The target is shikimate kinase from Tersicoccus.

Target sequence: MRRHPPAPPAALLKPVVIIGPMAAGKSFLGMWMADLFGYTFIDADQVIVSRHGSIQEIFIEQGEERFRELERQTICDLLGEHRLPPHDVHANAAGADSGALILSVGGGAPMNPAVAHALAQTVVVYLQTDLDTVLPRISGSFTRPMLRPDPRRRWSELYEQRRPTFERLADITLDVPGRPIHDIAIELNNRLLHWEENA

Starting nanobody (both chains are numbered sequentially): QVQLQESGGGLVQAGGSLRLSCAASGSTSGLFAMGWYRQAPGKQRELVAHSLNDGYIYYADSVKGRFTISRDNAKNTVYLQMNSLKPEDTAVYYCNAKAMGRNYRVESYWGQGTQVTVSS

Modelled complex:
């Protein structure tokens, strides 16, 4: 593969964190960024799942307060209050040190003050969307506990409550409605490559 | 390592249907997402549909209402039912799977692709 982009700017050396409402496509964007441009992608919800089991079961068996503590702990650990999982420092030839970190977090995570404080030291990317865009994604046979019993109404209520926080924290805002994920990923990569010039 | 095997492609007339299958084998315990991308000649690869373990499903706008993704998690298999096919759906369709790898990094695995050709 030919090298095309220059060395990453300072913003690409900081974690990039994707925030936004449930079903906005945060994890899909992160996966796409990794596939197209070589970013390292971590999904904080999947780290919680790998360590503690399904989020739905945690809500049912241990309650939301417990989930929010696991969520806070996981995100803060991944962002550098603990060492990120060690990379083999002797695996230079395999490209193991490539790509800035992109982390996706759950829609409620930025509402926790400790998480919000940690995000202030990252590049925060807010995926802005609307109910019409997400409705097919949340109406299936499987829904998140936070959306019960009426996913349409509950999603909208949560988003209206959370939108001011997302907007306040965002360094980069991306509009999702009507756009293929490929176009969104290209825009994000371009803005990250020029992050230092825009700061 | 995860290996992906697609099947079900072929030639079909416009308005017809095809069903793609993709079976994952190897170290499949960490899979949390499976889906389909496609690439037409001279175009960039595009996401068609993706299904996460928690049940969330994403479709590209160009296929909504015509394509349906489903998963059989016990068999680590994803399906794409493609109805009302159009010539612009002609592409190589690639199965994609996402798994958490070492150090919590999400890794992608790709199939070899299956050709879908829709004749007018």
């Amino acid at each position: 593969m030919r090298r095309h982009p220059p060395a990453p700017p300072a913003a690409l050396l900081k974690p990039v964190v994707i925030i936004g409402p449930m079903a906005a496509g945060k994890s899909f964007l992160g996966m796409w960024m990794a596939d197209l441009f070589g970013y390292t992608f971590i999904d904080a919800d999947q780290v919680i799942v790998s360590r503690h089991g399904s989020i739905q079961e945690i809500f049912i068996e241990q309650g939301e307060e417990r989930f929010r503590e696991l969520e806070r702990q996981t995100i803060c650990d991944l962002l550098g209050e603990h060492r990120l999982p060690p990379h083999d420092v002797h695996a230079n030839a395999a490209g193991a040190d490539s790509g800035a970190l992109i982390l996706s977090v759950g829609g409620g995570a930025p509402m926790n003050p400790a998480v919000a404080h940690a995000l202030a030291q990252t590049v925060v990317v807010y995926l802005q969307t609307d109910l019409d865009t997400v409705l097919p994604r949340i109406s299936g046979s499987f829904t998140r506990p936070m959306l019960r019993p009426d996913p349409r109404r509950r999603w909208s209520e949560l988003y209206e409550q959370r939108r001011p926080t997302f907007e306040r924290l965002a360094d980069i805002t991306l509009d999702v409605p009507g756009r293929p994920i490929h176009d969104i990923a290209i825009e994000l990569n371009n803005r990250l490559l020029h992050w230092e010039e825009n700061a | 390592q995860v290996q992906l095997q697609e099947s079900g492609g072929g030639l079909v007339q416009a308005g017809g249907s095809l069903r793609l299958s993709c079976a994952a084998s190897g170290s499949t315990s960490g899979l949390f997402a499976m889906g389909w991308y496609r690439q037409a000649p001279g175009k960039q690869r595009e996401l068609v549909a993706h299904s996460l373990n928690d049940g969330y499903i994403y479709y590209a706008d160009s296929v909504k209402g015509r394509f349906t993704i489903s998963r059989d998690n016990a068999k680590n298999t994803v399906y794409l039912q493609m109805n009302s096919l159009k010539p612009e759906d002609t592409a190589v369709y690639y199965c994609n799977a996402k798994a958490m790898g070492r150090n919590y990094r999400v890794e992608s695995y790709w199939g070899q692709g299956t050709q879908v050709t829709v004749s007018s």

Every structure and every effect on binding described here is computed, not measured.

The first mutant is S108N, in the binder's CDR3, where the serine hydrogen-bonds to target D35. Set against the starting design, which serves as the reference, its predicted binding is indistinguishable. The asparagine finds no lasting partner and the binder shifts, with its L47 and L52 picking up contacts as its Y37 and H50 lose some. Those changes may cancel out.

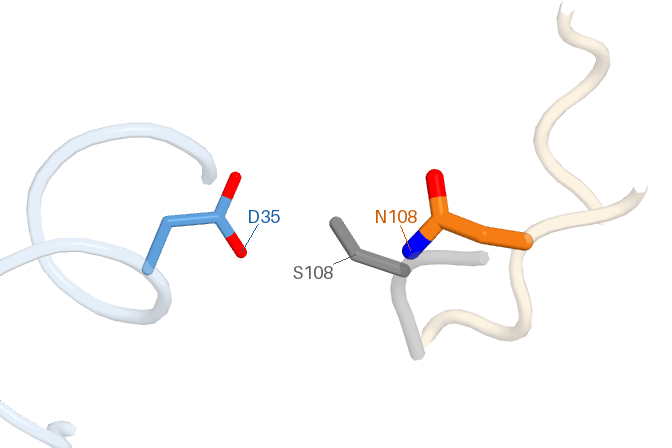
S108N beside target D35, with the old side chain in gray, the new one in orange and target residues in blue. These views use one predicted model apiece and draw its polar contacts as dashes; the discussion ignores those that don't recur across predictions.

Binder K98, also in CDR3, rests against target M31 and forms a salt bridge with D35. When it comes to K98L, predicted binding gets worse. The mutant cannot be placed on the target with confidence, so there are no new contacts to interpret. Perhaps a branched, purely hydrophobic side chain sits poorly beside the aspartate.

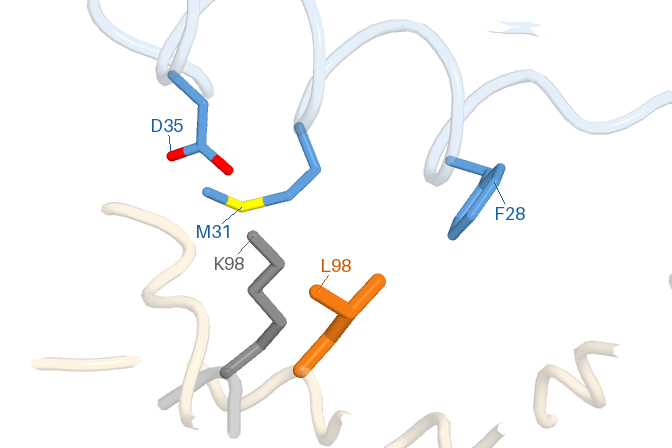
K98L with target F28, M31 and D35.

Re: S108V, which again replaces the serine bonded to target D35, the binder is predicted to hold on more loosely. Its placement is uncertain too. Asparagine gave up the same bond at no cost, so I would suspect valine's greasy, branched shape instead.

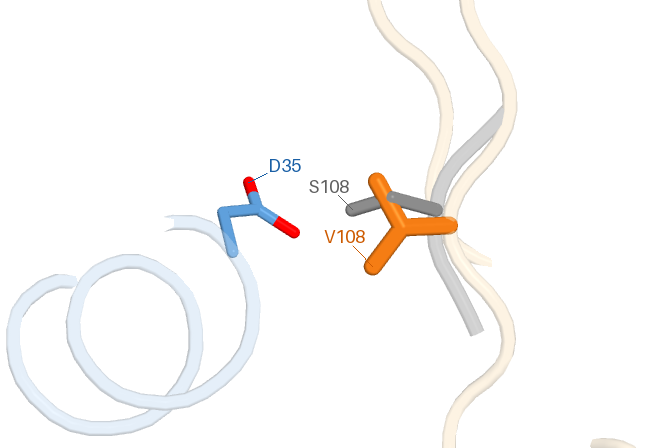
S108V laid onto the earlier design's pose, with target D35.

Binder V106 lies against target F41, and their backbones are hydrogen-bonded. What V106D does, basically, is cut predicted binding sharply. No reliable pose emerges. Valine suits strand-like pairing, whereas aspartate is a poor strand former and would probably put a charge against the phenylalanine.

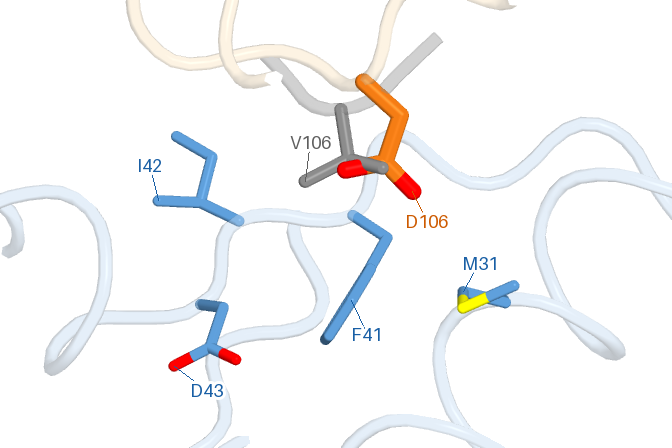
V106D with target M31, F41, I42 and D43.

K98T shortens the lysine that reaches target M31 and D35. In terms of predicted binding, it leaves the binder on par with the reference. Threonine still touches M31, but the pose moves, and both the salt bridge and binder S108's bond to D35 disappear. A positive charge is apparently not essential here, and a small polar residue seems easier to accommodate than leucine.

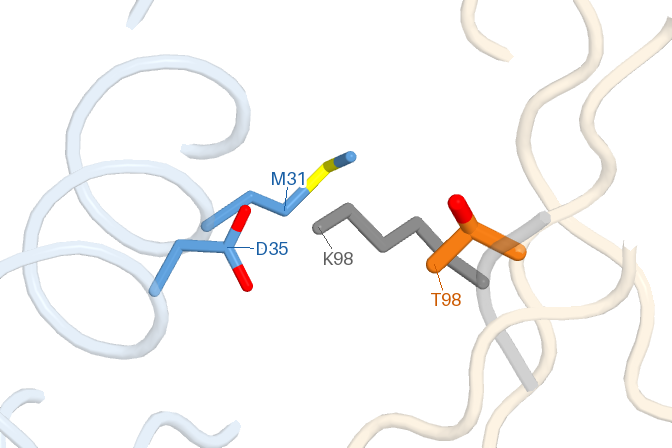
K98T with target M31 and D35.

Y104M replaces a CDR3 tyrosine that leans on target V47 and hydrogen-bonds to R51. Compared with the reference, its modelled binding comes out about the same. Methionine settles against target I42, V47 and L78, while the shifted binder loses contact with W32 and its salt bridge to D35. The extra hydrophobic packing may offset those losses.

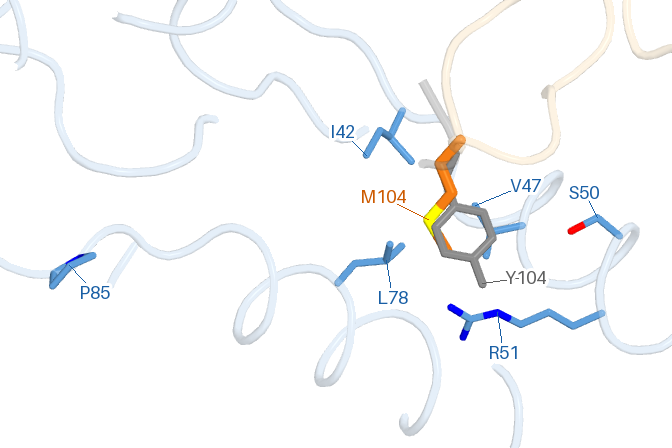
Y104M with target I42, V47, S50, R51, L78 and P85.

Binder I57, in CDR2, has no consistent contact with the target. With I57T, predicted binding gets much better, and this mutant becomes the reference. Threonine only grazes target F28 and R137, but the neighbouring binder Y56 now hydrogen-bonds to the backbone of target A23 and G25 and rests on F142. The effect looks indirect: a smaller side chain may let the loop seat more closely.

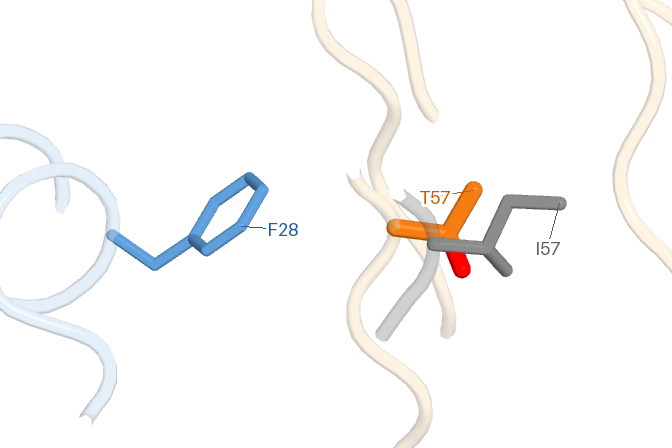
I57T with target F28.

L52E puts a charge in place of a CDR2 leucine that sits against target F28. This mutant is predicted to bind more tightly, and it takes over as the reference. Glutamate contacts target M31, as does binder H50, while binder L47 reaches F28. Binder Y56 keeps touching target G25 but loses its new backbone bonds, and binder Q44 lets go of target H182. No salt bridge explains the gain, though an unbranched side chain may let its neighbours pack better.

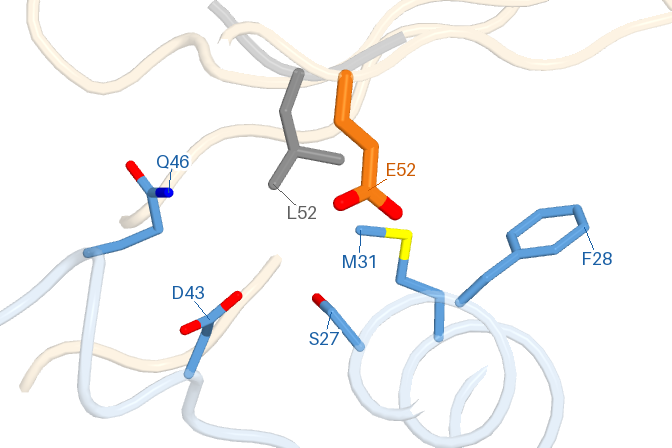
L52E with target S27, F28, M31, D43 and Q46.

Binder N103, in CDR3, just brushes target I42 and H82. What N103S does is leave predicted binding as it was, so the reference stays. Serine keeps only the faint contact with I42, which suggests a peripheral position.

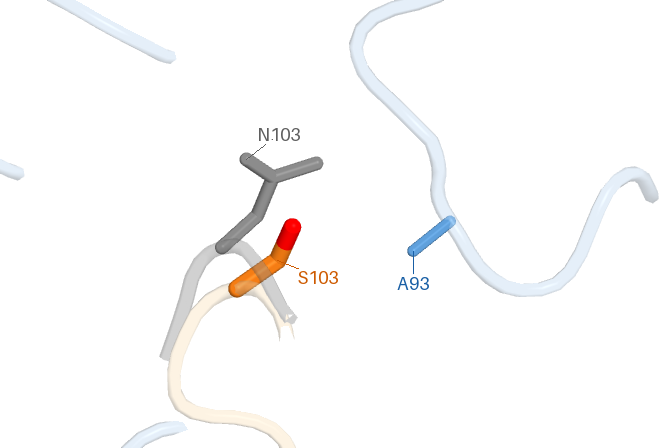
N103S with target A93.

A33V enlarges a CDR1 alanine that is only just in contact with target M31. The computed result puts it level with the reference. Valine meets M31 properly, but the pose shifts. Binder E52 and D54 gain bonds to the target backbone, while binder H50 loses its contact with M31 and K98 its salt bridge to D35. This looks like one set of contacts traded for another.

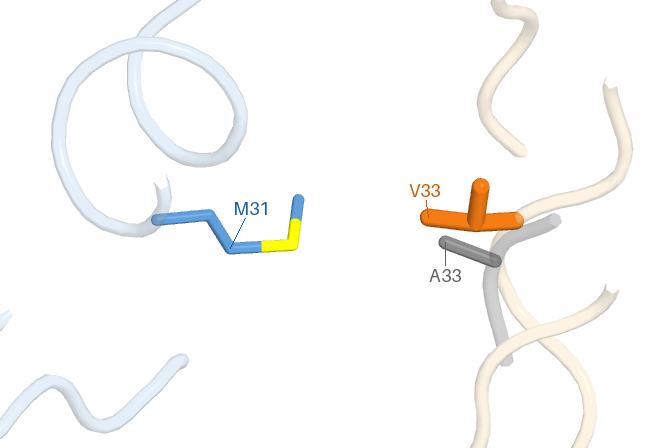
A33V with target M31.

In the current reference, binder T57 hydrogen-bonds through its backbone to target R137. The T57V mutant is set against it, and no real difference in binding is predicted. Valine keeps that bond and has nearly the same shape as threonine. The earlier gain over isoleucine therefore probably owes more to size than to the hydroxyl.

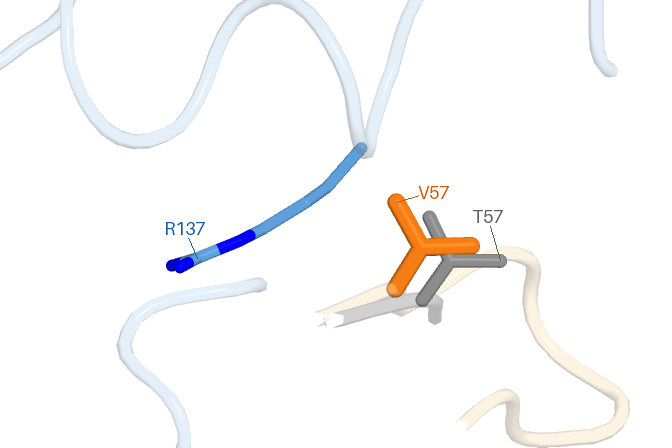
T57V with target R137.

Binder E52 lies against target M31. Now, when it comes to E52F, predicted binding gets far worse. The ring touches target S27, F28 and M31, but the binder moves, its H50 coming off F28 and M31 and its L47 off W32. The bulky ring seems to make its own contacts at the expense of its neighbours'.

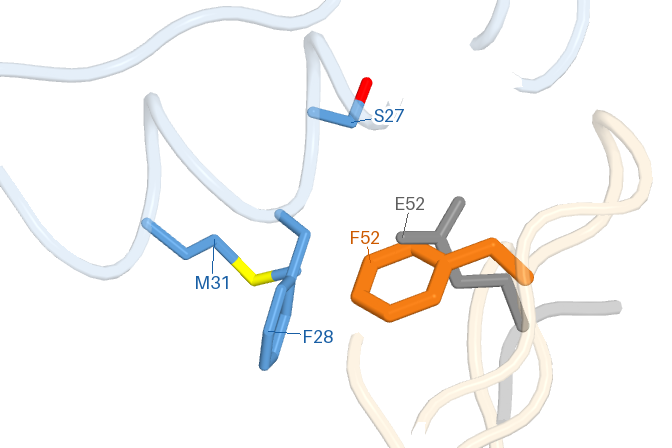
E52F with target S27, F28 and M31.

As for K98Y, which swaps out the lysine touching target M31 and salt-bridged to D35, the prediction is tighter binding. This is the new reference. Tyrosine lies against both residues and hydrogen-bonds to D35, so it plausibly supplies a broad packing surface while still satisfying the aspartate. CDR2 also adjusts: binder D54 gains backbone bonds with target T143, and binder Y56 trades target F28 for F142.

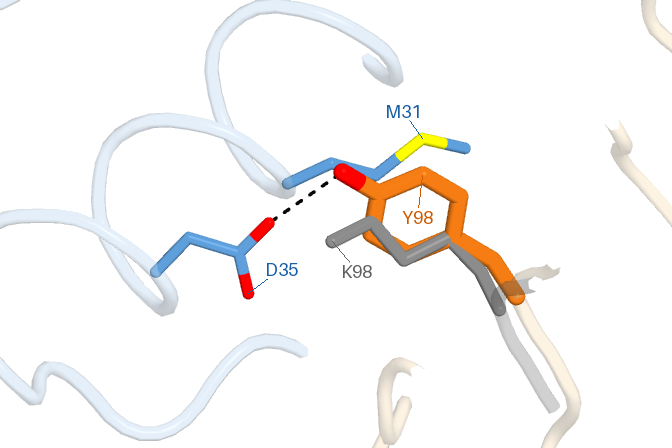
K98Y with target M31 and D35.

Binder Y56 now nestles among target A23, G25, R137 and F142. Y56N, basically, leaves expected binding unchanged. Asparagine hydrogen-bonds to target R144 instead, and binder Y58 reaches G25, although binder D54 and Y58 lose their bonds to target T143 and I181, respectively. A new polar contact and some repacking appear to make up for the ring.

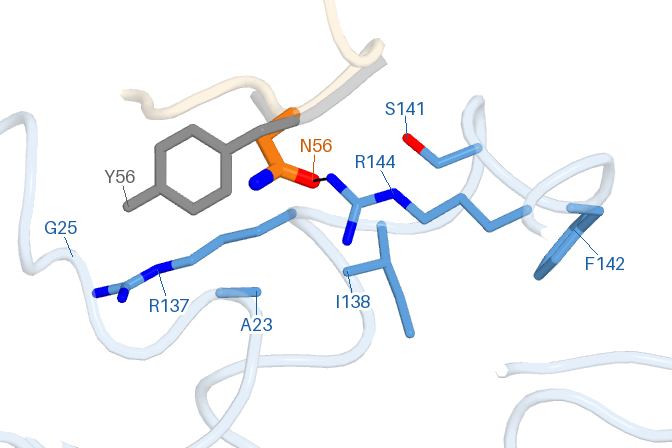
Y56N with target A23, G25, R137, I138, S141, F142 and R144.

S108G strips away the binder side chain that hydrogen-bonds to target D35. In terms of predicted binding, the mutant is on par with the reference. Glycine makes no stable contact, and binder Y56 slips off target F142. As with asparagine, the bond to D35 seems dispensable, which again points to valine itself as the earlier problem.

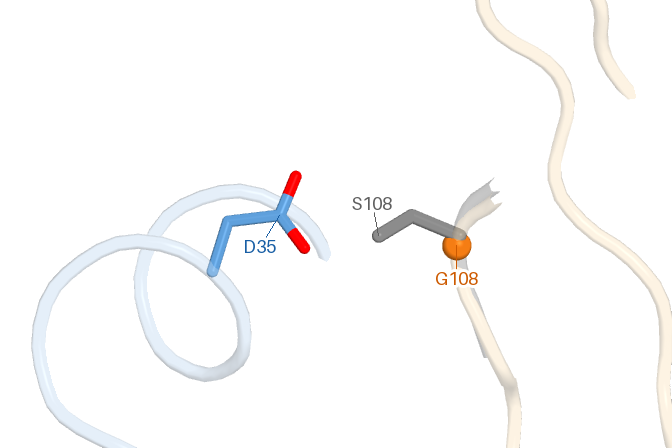
S108G with target D35.

Y98V replaces the binder tyrosine that covers target M31 and D35 and hydrogen-bonds to the latter. Against the reference, its predicted binding is inferior. Valine reaches only M31, and despite a few gains elsewhere, binder D54 loses its bonds to target T143 and binder Y37 its contact with W32. Like leucine, valine has no polar group to offer D35, which may be why both do poorly.

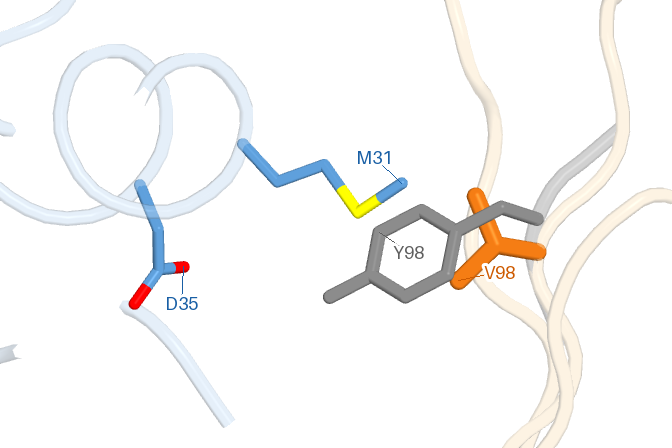
Y98V with target M31 and D35.

Y56F removes the hydroxyl from the binder ring that sits among target A23, G25, R137 and F142. Here, modelled binding stays where it was. Phenylalanine keeps all of those contacts except F142, so the hydroxyl probably adds little.

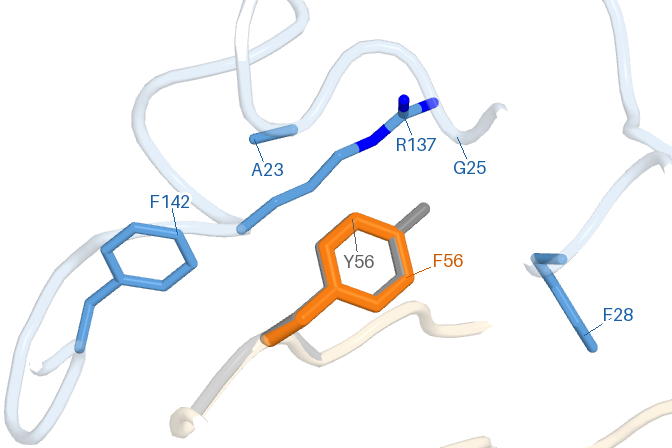
Y56F with target A23, G25, F28, R137 and F142.

Re: F32Y, on a CDR1 ring that rests against target M31 and Q46, the mutant is predicted to bind just like the reference. Tyrosine keeps both contacts and adds hydrogen bonds to target S27 and D43. These bring no evident benefit, perhaps because they only replace bonds those groups would make with water.

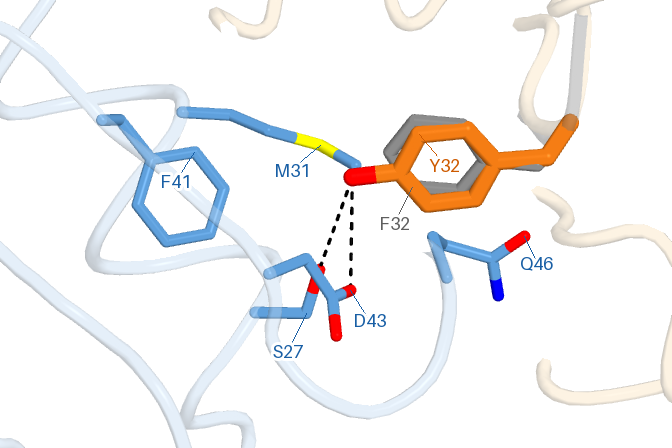
F32Y with target S27, M31, F41, D43 and Q46.

The best design overall carries L52E/I57T/K98Y. It has a confidently modelled interface and is predicted to bind far better than the starting nanobody.

Final sequence: QVQLQESGGGLVQAGGSLRLSCAASGSTSGLFAMGWYRQAPGKQRELVAHSENDGYTYYADSVKGRFTISRDNAKNTVYLQMNSLKPEDTAVYYCNAYAMGRNYRVESYWGQGTQVTVSS

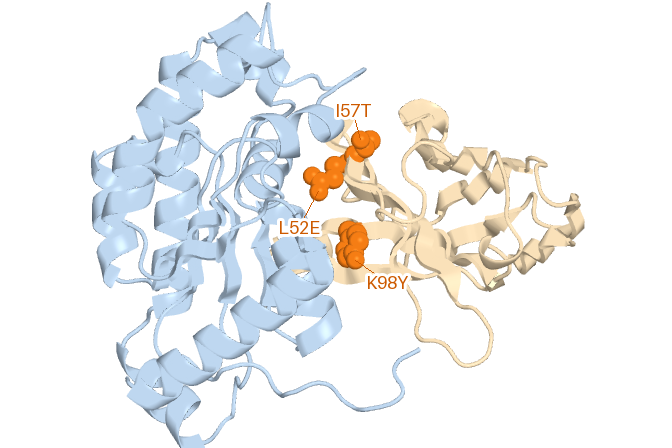
The whole final complex, with the target in pale blue, the binder in pale orange and the side chains that differ from the start as orange spheres.

So what does this target want? The predictions favor a binder that covers the helical face formed by target F28, M31, W32 and D35, here using binder F32, Y37, L47, H50 and Y98. At binder 98 they favor tyrosine, which combines packing with a hydrogen bond to D35. Lysine and threonine are workable, while leucine and valine are best avoided. Binder V106 is worth keeping for its pairing with target F41, and aspartate there is strongly disfavored. Nearby, binder M100 and Y104 cover target V47, with methionine an acceptable alternative at 104.

In CDR2, binder D54, Y56, T57 and Y58 engage the patch around target R137, F142 to R144 and I181. The predictions favor a compact threonine or valine over isoleucine at binder 57, and glutamate over leucine at 52, where phenylalanine is especially costly. Position 56 accepts tyrosine, phenylalanine or asparagine, and 108 accepts serine, asparagine or glycine but disfavors valine. Extra contacts at 32 and 33 bring no predicted gain, so judge a mutation by how the whole interface settles around it as well as by what the new side chain touches.